# Designing a minibinder for an ArnR1-like protein

The target is an ArnR1-like winged helix-turn-helix domain-containing protein from a Nitrososphaerota archaeon.

Target sequence, possibly one domain of the protein: MIRRSKLEVFMDIMKVVAEEREMRRTRIMYKANLAWKVLNEALDSMEKRGMLQSEETPSGVFVKLTPTGKEILDRFCEVESVFVERTDAAIQLMYPTTKMNALR

Starting binder sequence: SDRELERLAERLPPEIRREVERELEREFERRGIRSRSRRRRIKRAVLEAVIAAYPLFSDPREFRRFIRDLFFIFKAVR

Predicted starting complex, target first:
């Protein structure tokens, strides 16, 4: 089994939470494919760093990105974007028969 | 521009700057990225991400692992 790095876990959580602006911990667990203990440890760590904000309610714990968390997510998504960016020629070498479903 | 990249890099402690630059060069070689324009875009994005994240870590050893993880995550990108 290949473990995700701490940063990978942080990024997966932030991407999932950003989809709905705020999200229950159990929903984050399923969408990020994390064990409950791993999720909660990561959420606690991210909240301590000011990346996330959570509230306990009778219906569960809801999580949202802070402004700092959103900035970090945006910056890291930009890094992902520039590393994956390719010319059309390079993309066609990788996917010559799937032009209608190109990744760009 | 190169001058803008130098200003960004100077916002980081020298040890962190050197590690980021080492990892960038390693990734450029591994991926075969030779375009000066593409190298600059990647370096800018990485520096801005590291600068934004740097204040979130109080332990330099933890931050150095974070930098290594940053480049590891992109090895697994789609």
């Amino acid at each position: 089994m290949i473990r995700r790095s701490k940063l990978e876990v942080f990024m997966d959580i932030m991407k999932v939470v950003a989809e709905e602006r705020e999200m229950r911990r159990t929903r984050i667990m399923y969408k990020a494919n994390l064990a409950w203990k791993v999720l909660n440890e990561a959420l606690d760590s991210m909240e301590k760093r000011g990346m996330l904000q959570s509230e306990e309610t009778p219906s569960g714990v809801f999580v949202k990105l802070t402004p700092t968390g959103k900035e970090i997510l945006d910056r890291f998504c930009e890094v992902e974007s520039v590393f994956v960016e390719r010319t059309d020629a390079a993309i066609q070498l990788m996917y010559p028969t799937t032009k209608m479903n190109a990744l760009r | 521009s190169d001058r803008e990249l130098e200003r960004l890099a100077e916002r980081l402690p020298p040890e962190i700057r050197r590690e980021v630059e080492r990892e960038l060069e390693r990734e450029f070689e591994r991926r075969g990225i030779r375009s000066r324009s593409r190298r600059r875009r990647i370096k800018r994005a990485v520096l801005e991400a590291v600068i934004a994240a740097y204040p979130l870590f109080s332990d330099p050893r933890e931050f150095r692992r974070f930098i290594r993880d940053l480049f590891f995550i992109f090895k697994a990108v789609r």

All structures and binding effects described here are computed predictions, and none has been measured.

## Helices 3 and 4 beside target L7 and R75

The first variant, F66H, is neither favored nor disfavored by the calculation relative to the parent sequence, meaning the best design so far. In binder helix 4, F66 rests against target L7 and F76. The smaller, more polar histidine keeps L7 but loses F76, while binder F57 picks up target L7 and F10. Either that neighbor compensates or the lost contact contributes little. The starting design remains the parent.

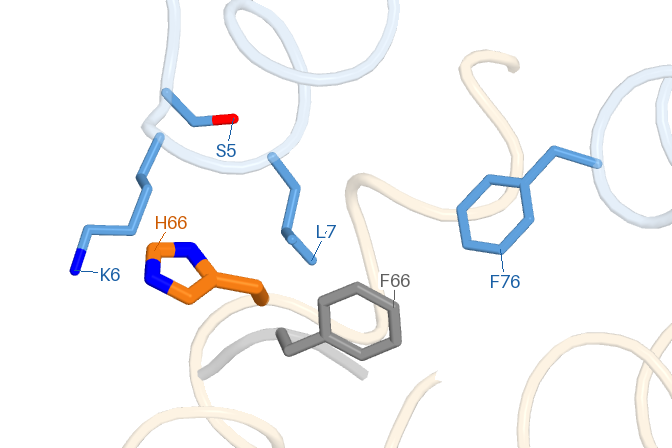
F66H with target S5, K6, L7 and F76, showing the old side chain in gray, the new one in orange and target residues in blue. Throughout, dashed lines are the polar contacts of just the one model drawn; the discussion ignores those that don't recur across predictions.

E48L+F66G+I67V also scores about level with the parent and is not kept. In binder helix 3, E48 lies against target R75 and forms a salt bridge with it. Leucine preserves the packing but has no charge to offer. Glycine at binder position 66 only grazes target L7, and position 67 makes no lasting contact as either isoleucine or valine. Neither the salt bridge nor the aromatic ring appears indispensable, although effects within a combined variant can offset one another.

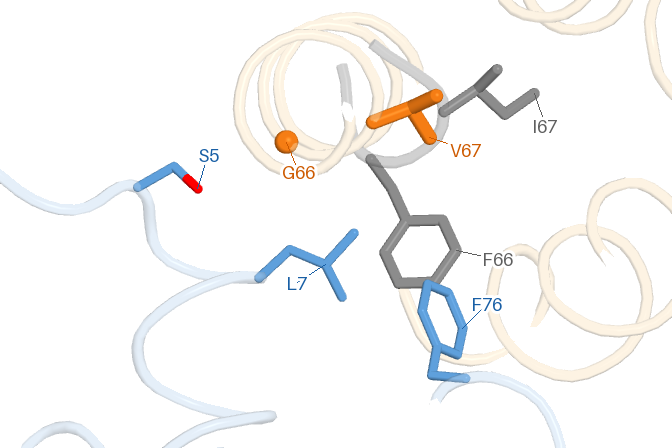
F66G and I67V with target S5, L7 and F76.

With A76R, the calculation again shows no real preference. Binder A76, in helix 4, has no stable contact with the target, whereas arginine reaches target E8 and forms a salt bridge. An exposed ion pair often gains little, because both charges give up interactions with water and a long side chain loses freedom. That may be the case here, and alanine stays.

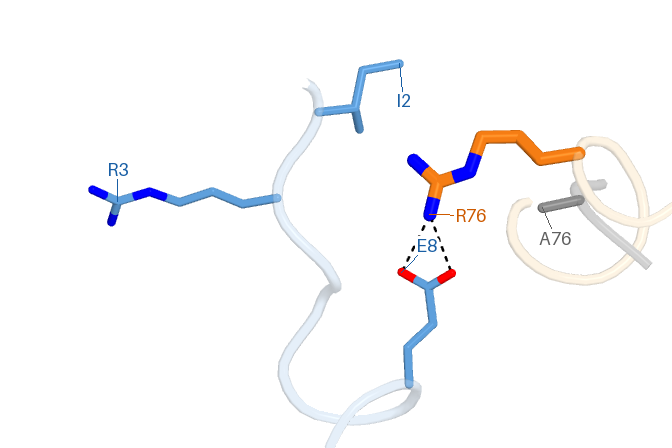
A76R with target I2, R3 and E8.

## Helix 2, away from the target

E23G is favored by the calculation. Binder position 23 lies in helix 2 and makes no persistent contact with the target before or after the substitution, so the contacts do not explain the gain. Glycine usually destabilizes a helix, which makes this a poor basis for a general rule. The E23G variant becomes the parent sequence.

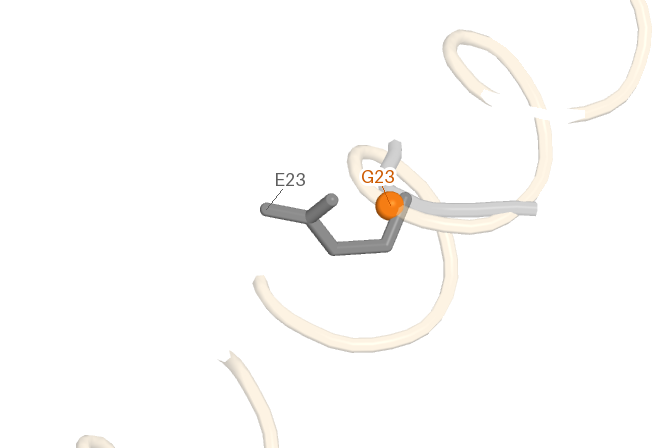
E23G, with no target residue near enough to be drawn.

## The surface from target R75 to F83

A49Q is strongly disfavored. Binder A49, in helix 3, sits against target R75 and F76. Glutamine donates or accepts hydrogen bonds readily, and here it forms one with R75 while touching target E78 and V79. However, it loses F76 and the whole binder shifts. Binder A45 and V46 come away from target V79, and binder E48 no longer packs against R75.

New contacts from binder A52 to target R75 and from binder L70 to target V79 evidently do not make up the difference. A likely reading is that the polar amide suits this largely nonpolar site poorly and is accommodated at its neighbors' expense. The parent is unchanged.

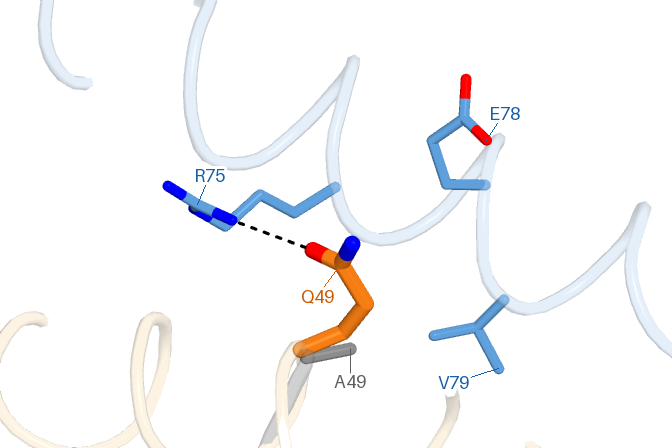
A49Q with target R75, E78 and V79, with the old binder superimposed on the new pose.

When A45K+A49E+I73E is introduced, the result is heavily disfavored, and the calculation cannot place the binder reliably. In the parent, binder A45 lies against target E78, V79 and V82, A49 against target R75 and F76, and I73 against target L7 and E8. All three nonpolar side chains become charged. The cost of burying charge is a plausible cause, but no single substitution can be blamed, and none is retained.

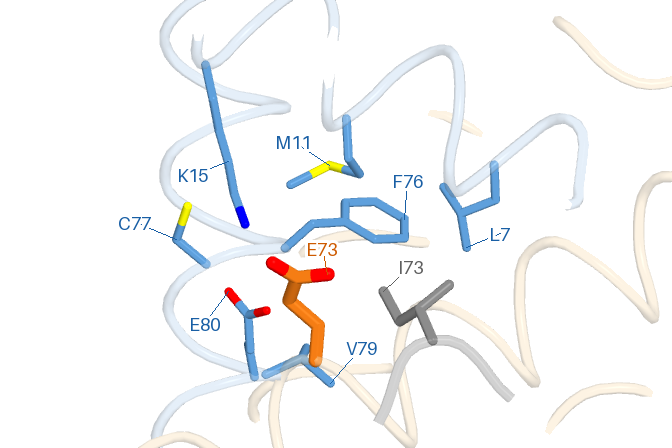
I73E with target L7, M11, K15, F76, C77, V79 and E80, with the variant superimposed on the earlier design's pose.

F74V leaves the prediction essentially where it was. Binder F74, in helix 4, spans target V79, E80 and F83. Valine reaches only F83, and binder L70 also loses its contact with target L7. A smaller hydrophobic group thus seems sufficient here, but it offers no advantage in this parent, which keeps F74.

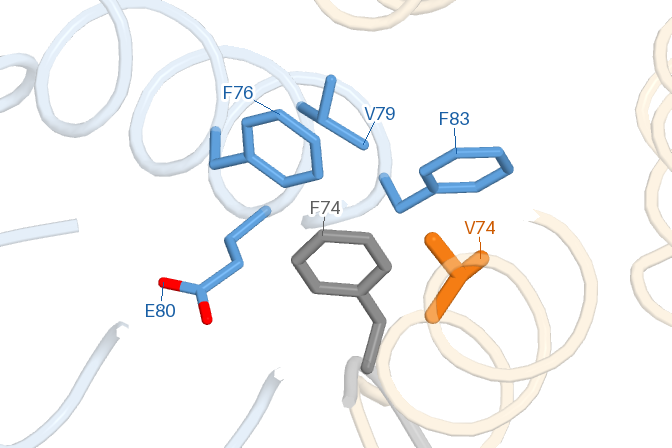
F74V with target F76, V79, E80 and F83.

For A49E+E62K+L70F, the outcome is strongly unfavorable, with no dependable binding arrangement predicted. Glutamate again replaces the binder alanine that faces target R75 and F76. E62K turns the binder's salt-bridge partner for target R49 into a like charge, and L70F puts a bulkier ring where leucine fits against target L7 and F76. Buried charge, repulsion and crowding are all possible causes. A49E is common to both variants that cannot be placed, which makes it a suspect without isolating it. The parent stands.

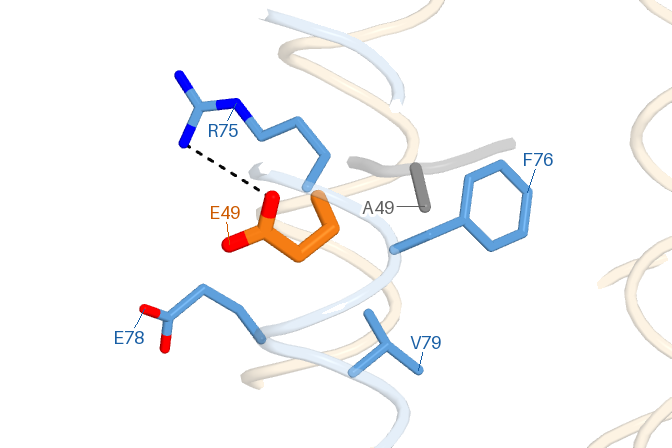
A49E with target R75, F76, E78 and V79.

A49G+L56M+F74N is disfavored by the calculation and is dropped. Glycine at binder position 49 retains only a faint contact with target R75 and F76, and asparagine at position 74 makes no lasting contact at all. At position 56 in helix 3, methionine preserves leucine's backbone hydrogen bond to target R49 and its packing against target M51 and I72, while exchanging contact with target T68 for packing against R49.

The loss of nonpolar contact at binder positions 49 and 74 seems the likelier cause. Valine was tolerated at 74, so if asparagine is costly there, polarity probably matters more than size.

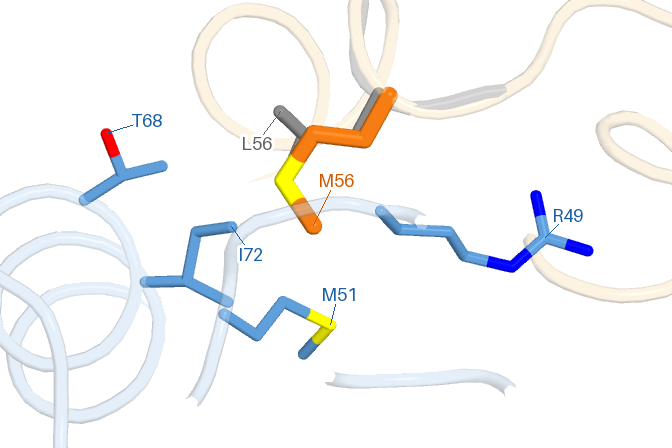
L56M with target R49, M51, T68 and I72.

## Target M11, F76 and the neighboring L7 patch

R40A+A49F+V77L is favored, and all three substitutions pass into the parent sequence alongside E23G. Binder position 40 has no stable target contact with either side chain, and position 77, in the terminal loop, touches target V84 as both valine and leucine. The clearest change is at binder position 49, where phenylalanine keeps target R75 and F76 and extends to M11. Binder I73 also gains contact with target F76, while binder A53 loses it.

An aromatic ring is well suited to lie among a methionine, another ring and the aliphatic part of an arginine. Its accommodation suggests that bulk alone was not the difficulty with glutamine. This variant by itself, however, cannot divide the credit among its substitutions.

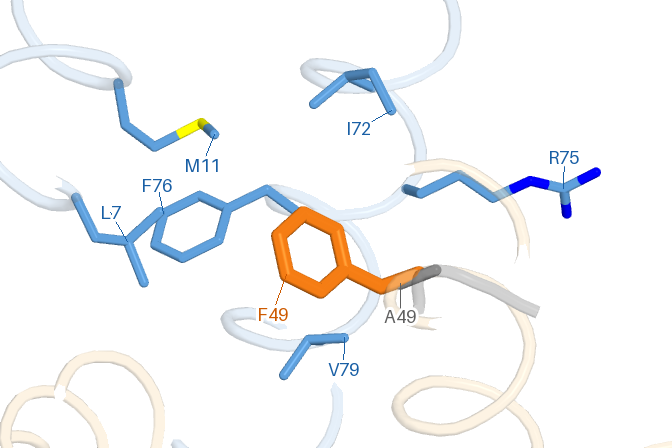
A49F with target L7, M11, I72, R75, F76 and V79.

F66G, now made alone, has no appreciable effect on the prediction. Binder F66 packs against target L7 in this parent, and glycine leaves that residue almost untouched. Meanwhile binder F49 gains contact with target I72, and binder L56 packs against target R49. Together with the histidine result, this suggests that position 66 contributes little, perhaps because other binder residues also cover L7. The parent retains F66.

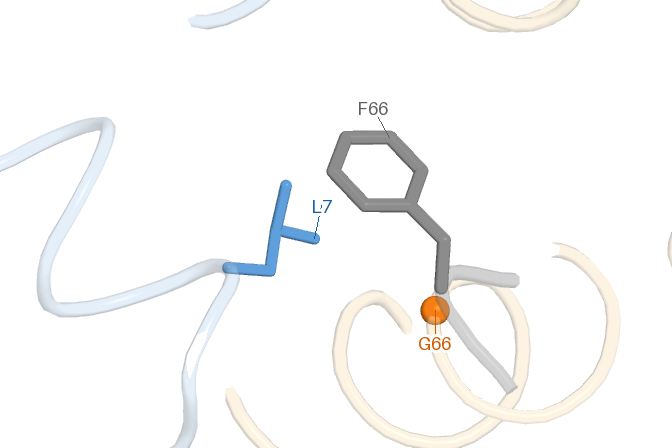
F66G with target L7.

The reversion F49A is disfavored by the calculation. Alanine still touches target R75 and F76 but cannot reach M11. Binder I73 loses target F76, although binder F66 regains it. Because R40A and V77L are still present, this comparison isolates binder position 49 and shows that phenylalanine is preferred to alanine, probably because it fills the nonpolar site more completely. F49 stays.

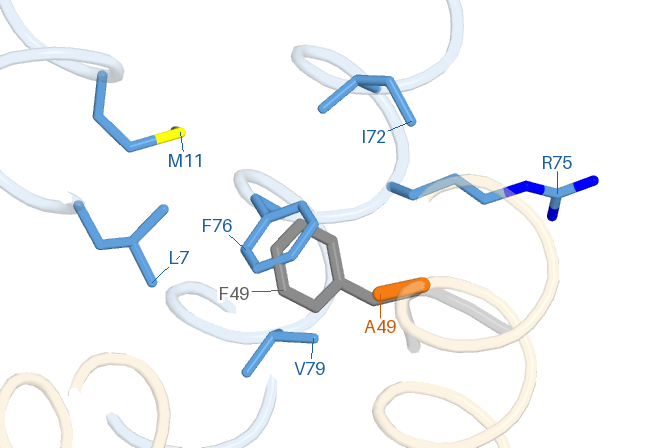
F49A with target L7, M11, I72, R75, F76 and V79.

With E48S+F57H+L70G, the binder is again disfavored. Serine at binder position 48 gives up the salt bridge and most of the packing with target R75. Histidine at loop position 57 still lies against target R49. Glycine at position 70 loses target F76 and only brushes L7, and binder D69 and I73 lose L7 as well.

Binder F66 gains target K6 and F10, and binder F74 gains target F76, apparently without repairing the damage. Thinner packing around target L7 is a reasonable explanation, although the other substitutions may contribute. The variant is set aside.

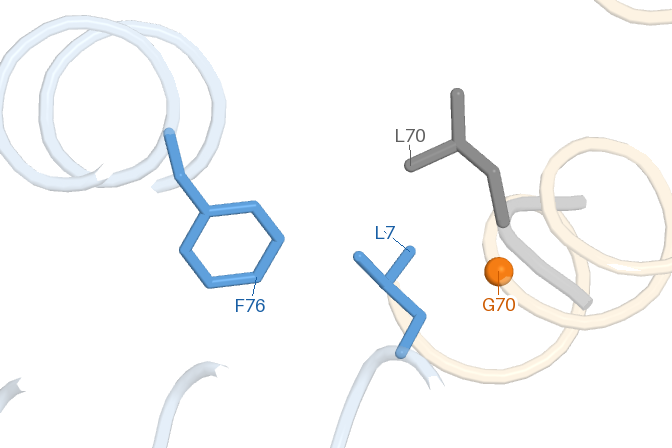
L70G with target L7 and F76.

F49D+I73V+F74K is disfavored by a wide margin and yields no trustworthy model of the complex. Aspartate replaces the binder ring that meets target M11, R75 and F76. Valine shortens the side chain against target L7, E8 and F76, and lysine replaces the ring against target V79 and F83. I73V is chemically mild, so the new charges are the more probable causes. Although target R75 is close by, none of the variants with an acid at binder position 49 is tolerated. The parent is kept.

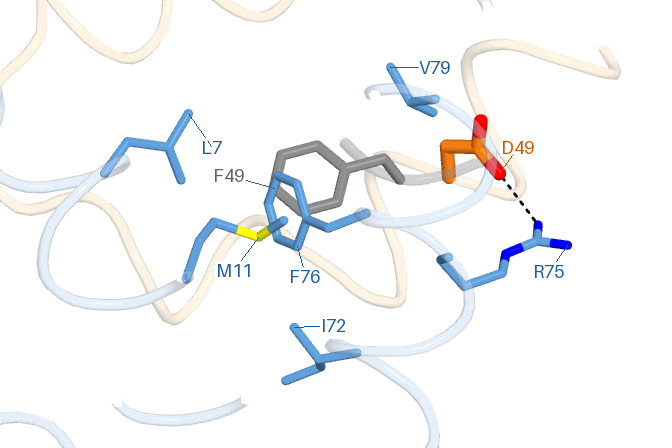
F49D with target L7, M11, I72, R75, F76 and V79.

## Target F83 and the edges of the interface

R31M+A52L+D69R is disfavored and is not carried forward, despite forming new interactions. In binder helix 2, methionine at position 31 keeps arginine's packing against target F83 and adds packing and a backbone hydrogen bond with target R86. Binder A52 only skims target E71, I72 and R75, whereas leucine packs against E71. At binder position 69, arginine keeps target S5 but trades L7 for a salt bridge with target E8.

Elsewhere, binder E27 loses target F83 and binder L56 loses target T68, while binder F49 gains target I72. The contacts point to no single cause. As with A76R, a new salt bridge to target E8 comes with no overall gain.

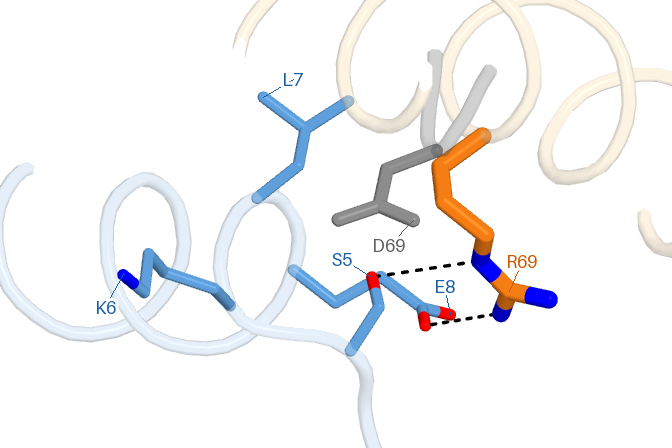
D69R with target S5, K6, L7 and E8.

F74V, repeated in the current parent, is favored by the calculation and is adopted. Binder F74 touches target V79 and F83, and valine keeps only F83, so the contacts do not account for the improvement. The same substitution was neutral before R40A+A49F+V77L was introduced. One possibility is that a smaller side chain lets the helices settle better once F49 occupies the interface. Whatever the mechanism, a substitution's predicted value can depend on the surrounding sequence.

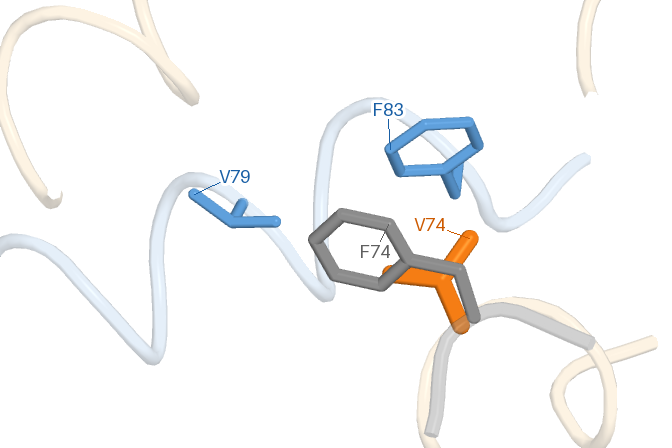
F74V with target V79 and F83.

For R31W+F57Q+V74S, the result is strongly disfavored. Binder R31 packs against target F83 and hydrogen-bonds to its backbone. Tryptophan loses both interactions and lies against target R86 and A90 instead. Binder E27 also leaves F83, forming a salt bridge with R86. Glutamine at binder position 57 loses the contact with target R49, while serine at position 74 still touches target F83 and hydrogen-bonds to R86.

Binder F71 gains contact with target F83, but this and the new interactions with R86 appear to be poor replacements for the original ones. The substitutions cannot be judged separately, and the parent remains as it is.

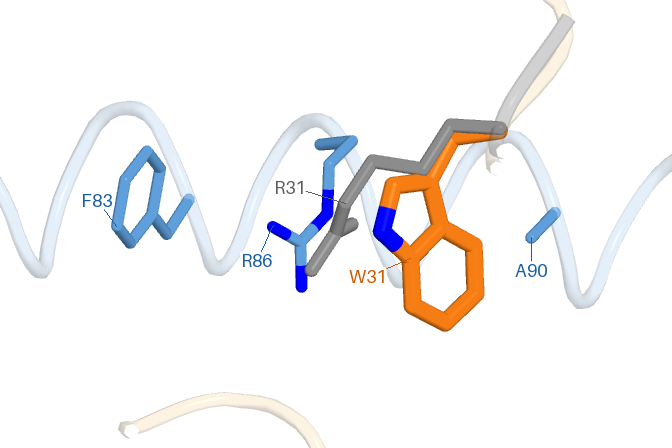
R31W with target F83, R86 and A90.

R78N makes little difference to the calculation. Binder R78, the C-terminal residue, has only glancing contact with target F83, V84 and E85, and asparagine has no persistent contact. This end of the chain seems to contribute little, and arginine is retained.

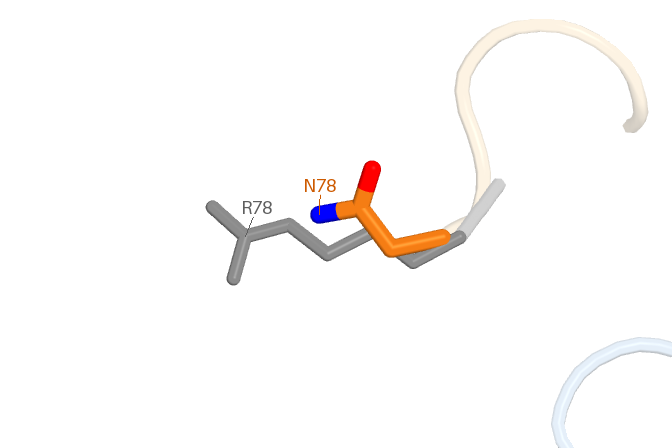
R78N, with no target residue near enough to be drawn.

## The resulting design and the target's preferences

The best design carries E23G+R40A+A49F+F74V+V77L. The calculation strongly favors it over the starting sequence and predicts its interface with confidence.

Final binder sequence: SDRELERLAERLPPEIRREVERGLEREFERRGIRSRSRRARIKRAVLEFVIAAYPLFSDPREFRRFIRDLFFIVKALR

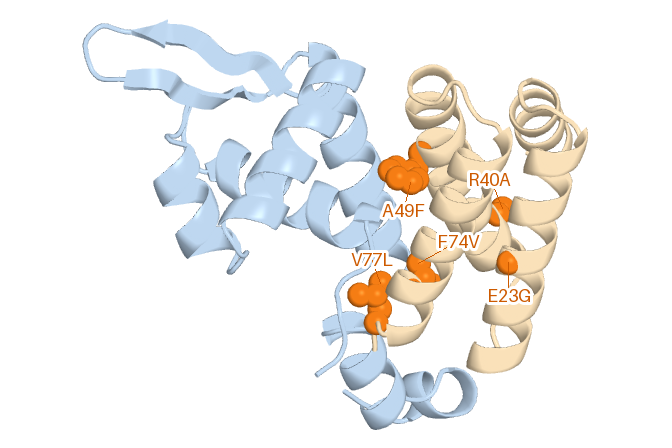
The whole final complex, with the target in pale blue, the binder in pale orange and side chains that differ from the start as orange spheres.

The predictions favor a largely nonpolar interface built from binder helices 3 and 4. The best-supported choice is phenylalanine at binder position 49, against target M11, R75, F76 and V79. Beside it, binder I42, A45 and V46 cover the stretch from target E78 to F83, and binder L70 and I73 cover target L7 and F76. These neighbors were changed only in combinations or not at all, so their apparent need for hydrophobic side chains is less certain. At binder position 74, a compact hydrophobe against target F83 is favored in the F49-containing parent.

Around this core, the favored design keeps binder R31 hydrogen-bonded to the backbone of target F83, binder L56 against target M51, T68 and I72, and binder F57 against target R49. Binder E48 pairs with target R75, and binder E62 with target K6 and R49, though the individual worth of these salt bridges is not established. Binder positions 66, 76 and 78 tolerate the substitutions tried.

The predictions argue against polar or charged side chains in the nonpolar core, above all at binder position 49, and against variants that cut position 49 or 70 back to glycine. They also give no reason to trade existing packing for new hydrogen bonds or salt bridges to target E8 or R86.